Client: The target is an HTH hxlR-type domain-containing protein from Enterococcus: MQDVIKGKWKSPILQYLDTGSKRPKELLDLCAGISTKVMKEQLTQLKEDGLIERIVFPEEVPVKVEYSLTVYGKQFIPLLHQLCEIGEAHAKKHDLAIKKTNYS
The starting minibinder is: MIREMLRLVERAMRGFERERGRDPERVYRREARRLREEGSRDSRFFLFLLKEIFREAKEFGRKNIRRATLIVFQAFYFRLERML

Consultant: All structures and binding effects here are computed, not measured.

Client: Should the binder's Glu10Arg variant be considered a downgrade?

Consultant: Yes, a large predicted downgrade. Glu10, in helix 1, packs against target Ile5. With arginine, longer and oppositely charged, no reliable complex emerges, so the cause is uncertain.

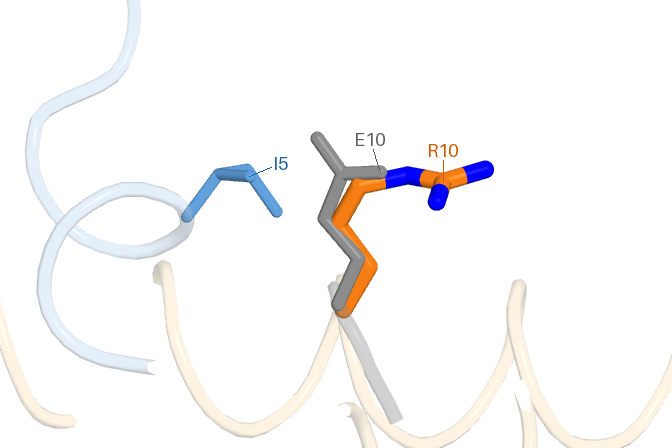
Glu10Arg beside target Ile5, with the old side chain gray, the new one orange and target residues blue. Only one of the repeated predictions is pictured each time, with dashes for its possible hydrogen bonds; some don't hold up in repeat predictions, and the text doesn't count them.

Client: What would you anticipate from Met1Leu + Phe60His?

Consultant: A predicted decline, with no dependable pose. Met1 only grazes the target, while Phe60 in helix 3 lies against target Tyr72, Phe76 and Leu79. Polar histidine may suit that greasy patch poorly, though neither mutation is isolated.

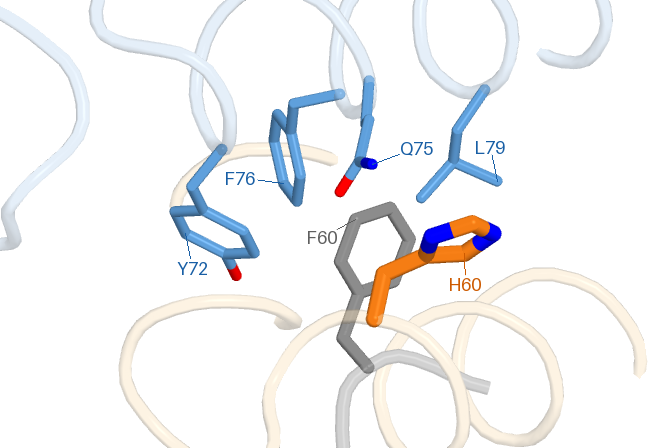
Phe60His with target Tyr72, Phe76 and Leu79.

Client: Is Arg41Glu + Gln74Asp a stronger binder?

Consultant: No, it's predicted to be much weaker, and its placement is unresolved. Arg41 hydrogen-bonds to target His94, and Gln74 in helix 4 to the backbone of target Val4. Aspartate may be too short for that backbone bond.

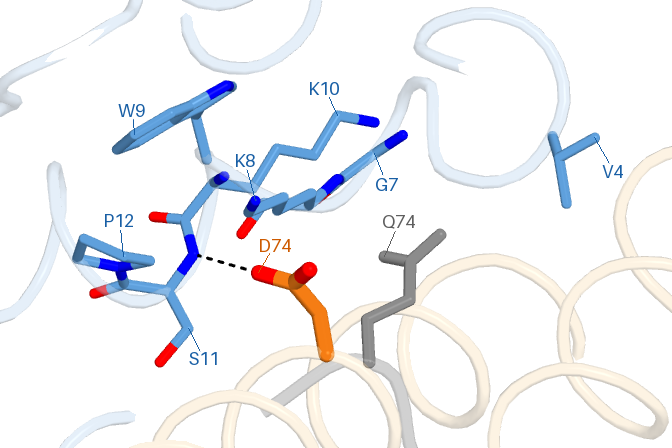
Gln74Asp near target Val4 and Gly7.

Client: Is Glu56Tyr + Glu81Gln a step down?

Consultant: Yes, a predicted downgrade, without a trustworthy complex. Glu56 rests on target Leu79 and Leu83, and Glu81 forms a salt bridge with target Lys8. Added bulk or lost charge could be responsible.

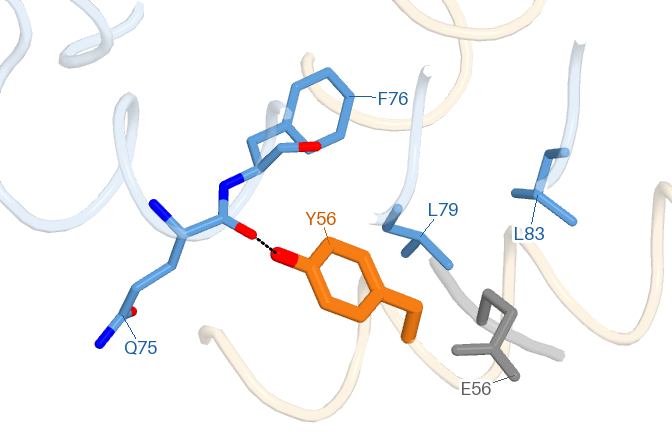
Glu56Tyr with target Leu79 and Leu83.

Client: What do you expect from Met13Phe?

Consultant: A steep predicted decline. Met13 in helix 1 contacts target Val4. Phenylalanine is also hydrophobic, yet yields no settled pose, perhaps because a rigid ring cannot adapt as methionine does.

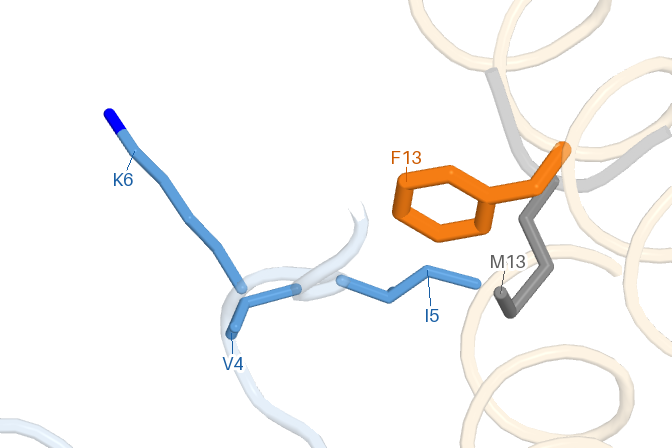
Met13Phe near target Val4 and Ile5.

Client: Does Glu10Pro bind more strongly?

Consultant: No, far more weakly in the prediction, which finds no convincing complex. Besides replacing the side chain that meets target Ile5, proline probably disrupts helix 1.

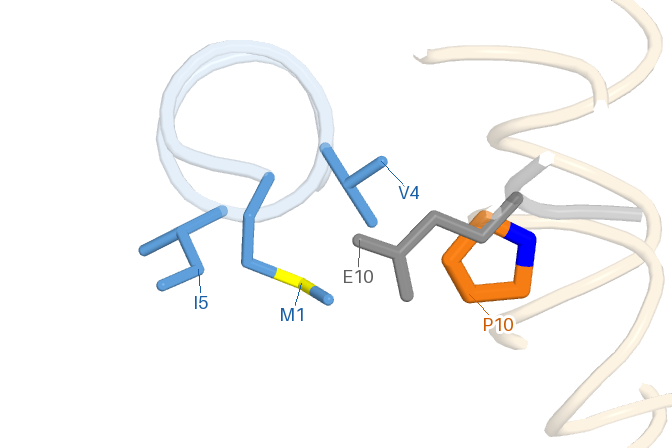
Glu10Pro near target Val4 and Ile5.

Client: Would Glu81Leu count as a downgrade?

Consultant: Yes, a major predicted one, with the binder's position uncertain. Leucine cannot form the salt bridge with target Lys8, which suggests that this charge pair near the end of helix 4 matters.

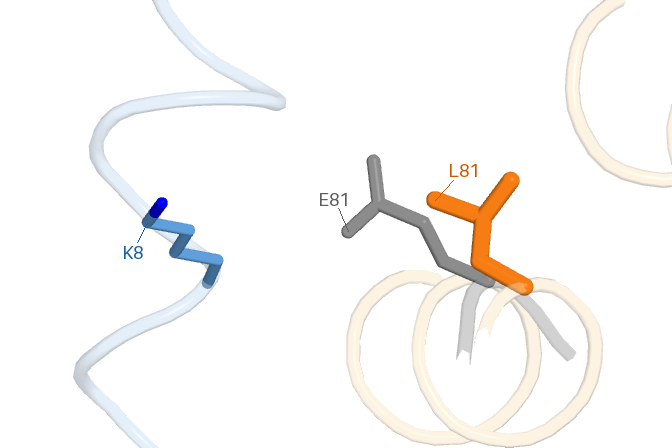
Glu81Leu with target Lys8.

Client: What outcome do you anticipate for Phe78Met?

Consultant: A predicted decline, again without a reliable pose. Phe78 in helix 4 nestles against target Lys8, Trp9 and Pro12. Methionine keeps the hydrophobicity but lacks the flat ring this site seems to prefer.

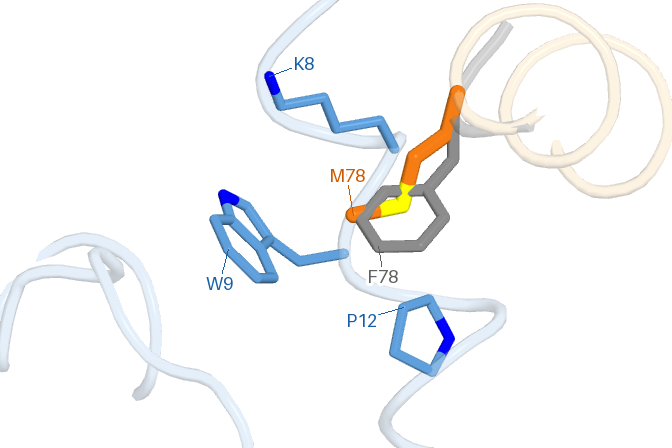
Phe78Met with target Lys8, Trp9 and Pro12.

Client: Is Gly61Asp a stronger binder?

Consultant: Yes, predicted to be much stronger. Gly61, in the loop between helices 3 and 4, has no lasting target contact. Aspartate packs against target Tyr72 and hydrogen-bonds to it, plausibly anchoring the loop, as carboxylates pair well with tyrosine hydroxyls. This becomes the baseline.

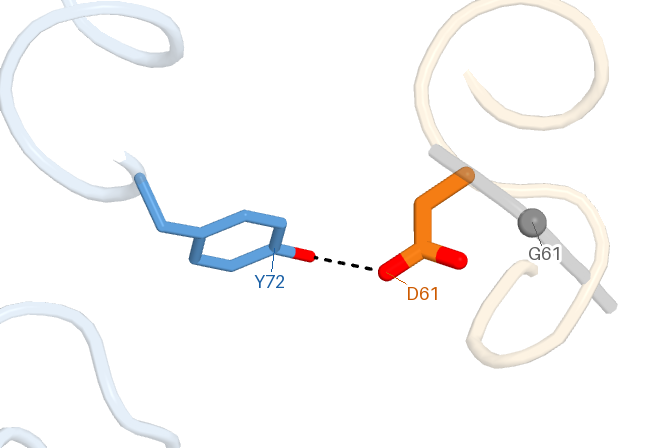
Gly61Asp with target Tyr72.

Client: Is Phe78Glu a downgrade from that baseline?

Consultant: Yes, a severe predicted downgrade, with no credible complex. Even with target Lys8 nearby, a negative charge apparently cannot replace the ring against target Trp9 and Pro12.

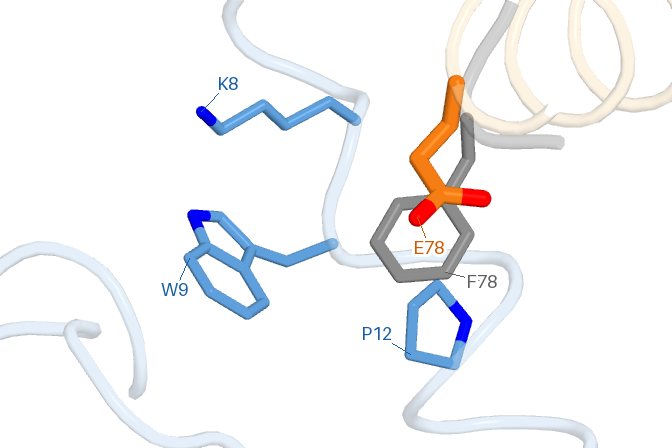
Phe78Glu with target Lys8, Trp9 and Pro12.

Client: What would you expect from Arg41Glu + Leu49Phe?

Consultant: A predicted improvement. In helix 3, Leu49 touches only target Gly87 in this baseline, whereas phenylalanine also reaches target Leu83 and Ile86. Glycine's lack of a side chain likely leaves room for the ring. Binder position 41 only brushes target His94 with either residue, and binder Arg14 loses contact with target Val4. The ring is the likelier contributor, though it isn't isolated. Both mutations join the baseline.

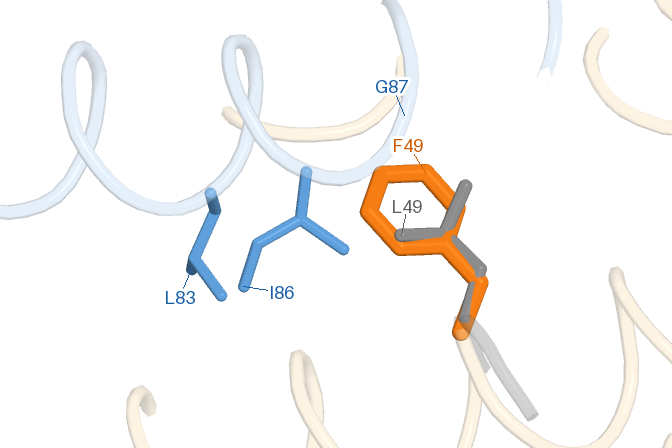
Leu49Phe with target Leu83, Ile86 and Gly87.

Client: Does Met13Arg strengthen binding?

Consultant: No, it's predicted to weaken it greatly, leaving the pose undetermined. Met13 now covers target Val4 and Ile5, hydrophobic partners that probably suit a charged group badly.

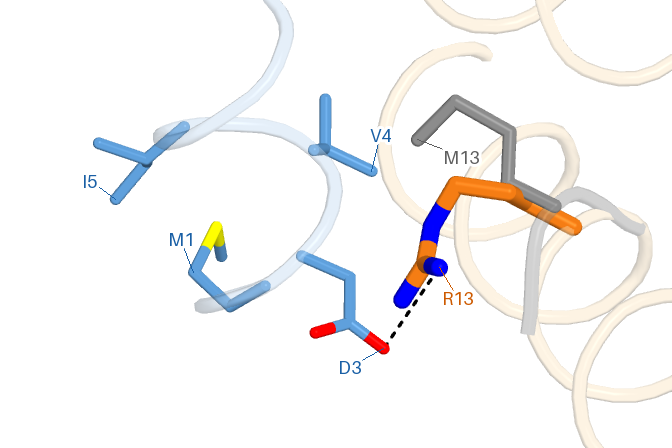
Met13Arg near target Val4 and Ile5.

Client: Should Ala68Leu be considered a downgrade?

Consultant: No, a predicted upgrade. Both residues contact target Phe76 from helix 4, but leucine presumably fills the space better. Binder Phe45 gains packing with target Ile86, and binder Ala75 with target Leu80, although binder Arg67 loses hydrogen bonds to target Tyr72 and the Asp49 backbone. Leu68 enters the baseline.

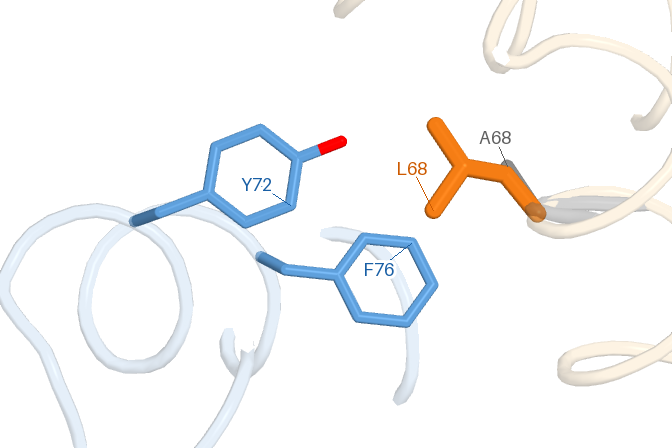
Ala68Leu with target Tyr72 and Phe76.

Client: What do you anticipate for Glu56Arg + Gln74Arg?

Consultant: A large predicted decline. Arg56 retains the packing with target Leu79 and Leu83 and adds a hydrogen bond to target Gln82. Arg74 shifts the backbone bond from target Val4 to Asp3 and approaches target Lys10, where repulsion may be costly. Helix 1 also loses several contacts with target Val4 and Ile5.

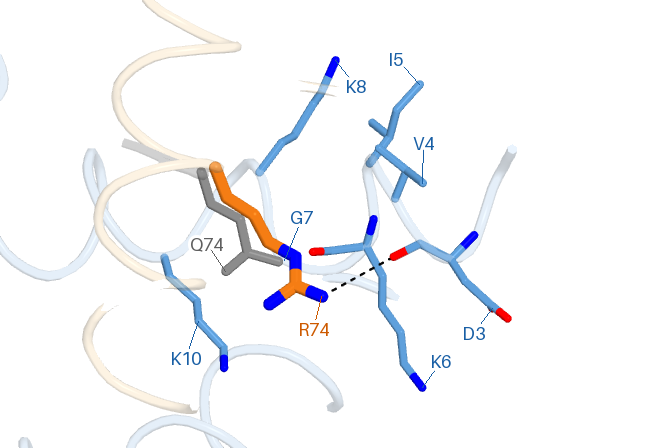
Gln74Arg near target Asp3, Val4, Gly7 and Lys10.

Client: Is Leu68Val + Glu81Tyr stronger?

Consultant: No, it's predicted to be far weaker. Val68 still meets target Phe76, but Tyr81 gives up the salt bridge to target Lys8 and finds no stable partner. Helix 1's contacts also shift. The lost charge pair fits the Glu81Leu result, though the smaller valine may contribute.

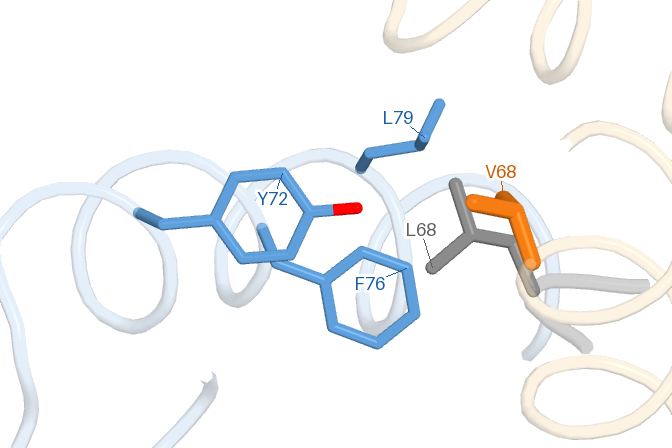
Leu68Val with target Tyr72, Phe76 and Leu79.

Client: Is Glu10Arg + Glu59Lys a downgrade?

Consultant: Yes, according to the prediction. Arg10 leaves target Ile5 and only skims target Val4, while binder position 59 makes no consistent contact either way. Binder Gln74 loses its backbone bond, and binder Tyr77 its packing with target Lys8. Arginine may unsettle this region, consistent with Glu10Arg alone.

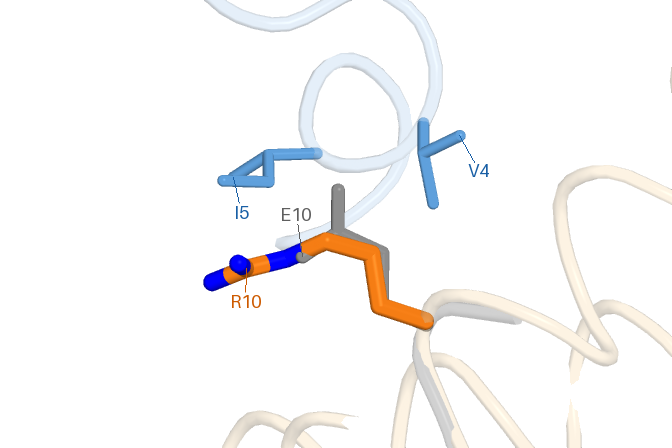
Glu10Arg with target Val4 and Ile5.

Client: What would Phe49Val do?

Consultant: Binding is predicted to decline. The ring spans target Leu83, Ile86 and Gly87, but valine scarcely reaches Gly87, and binder Phe45 loses target Ile86. The site appears to need bulk.

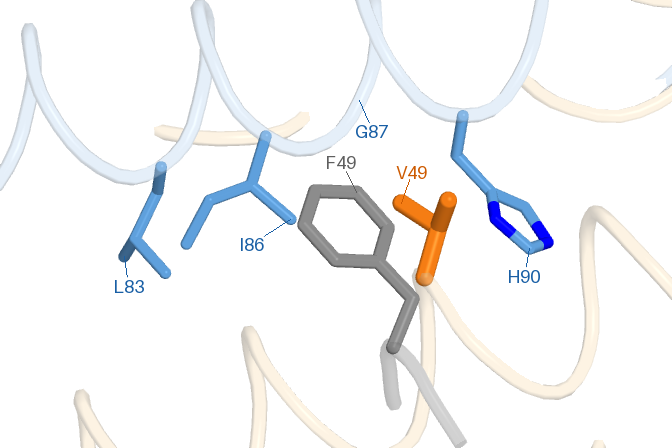
Phe49Val with target Leu83, Ile86 and Gly87.

Client: Is Ile2Thr + Arg67Ser a stronger binder?

Consultant: No, weaker in the model. Thr2 hydrogen-bonds to target Asp95, where isoleucine had no regular partner. Ser67 reduces the salt bridge with target Asp49 to a hydrogen bond. Binder Asn64 gains a bond to target Tyr72, but binder Met13, Phe45 and Ala75 lose packing. The new bonds seemingly don't compensate.

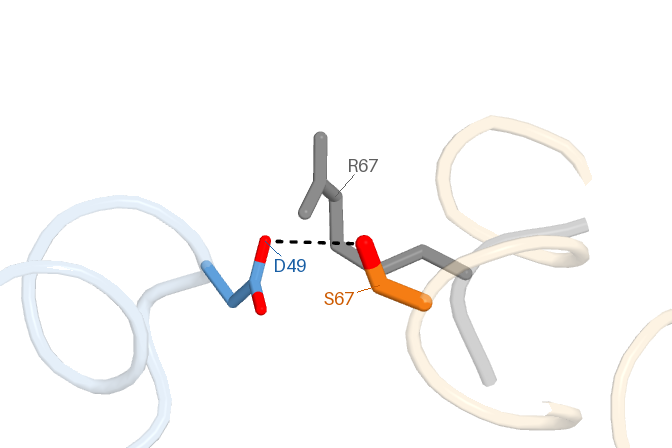
Arg67Ser with target Asp49.

Client: Should Asp42Asn be considered a downgrade?

Consultant: No, it's predicted to be essentially a lateral move. Asp42 in helix 3 lightly touches target His90 and His94. Asparagine hydrogen-bonds to His90 with no clear benefit, so the baseline stays.

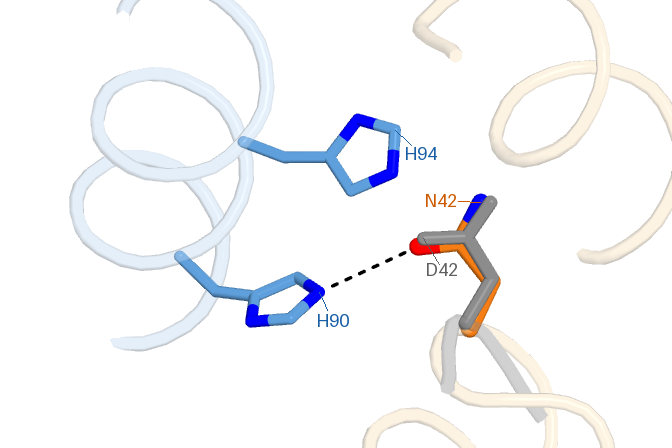
Asp42Asn with target His90 and His94.

Client: Which design is best overall?

Consultant: Arg41Glu + Leu49Phe + Gly61Asp + Ala68Leu, confidently modelled and predicted to bind far better than the start: MIREMLRLVERAMRGFERERGRDPERVYRREARRLREEGSEDSRFFLFFLKEIFREAKEFDRKNIRRLTLIVFQAFYFRLERML

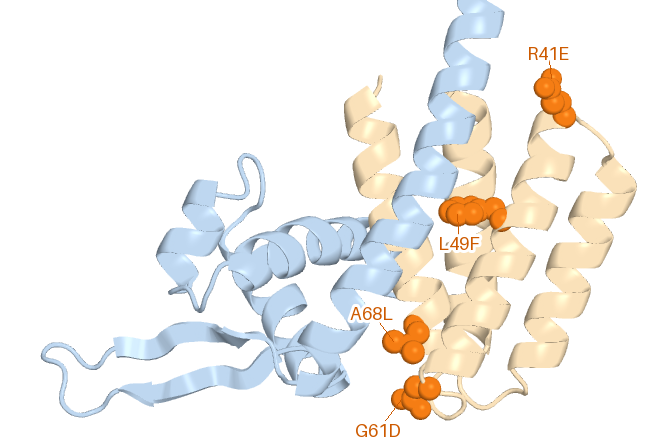
The final complex, target pale blue and binder pale orange, with side chains that differ from the start as orange spheres.

Client: What does this target want from a binder?

Consultant: The predictions favor well-fitted hydrophobic side chains: binder Phe49 over target Leu83, Ile86 and Gly87, Leu68 against target Phe76, Phe78 against target Trp9 and Pro12, and flexible Met13 on target Val4 and Ile5. They also favor binder Asp61 bonding to target Tyr72, Glu81 pairing with target Lys8, and Glu10 beside target Ile5. Paired mutations suggest, less firmly, keeping binder Phe60 on the patch around target Phe76, Arg67 opposite target Asp49 and Gln74 at the target Val4 backbone.

They argue against shrinking binder position 49, removing the ring at 78 or the charge at 81, and putting proline or arginine at 10, or phenylalanine or arginine at 13. An extra hydrogen bond alone doesn't guarantee a predicted gain.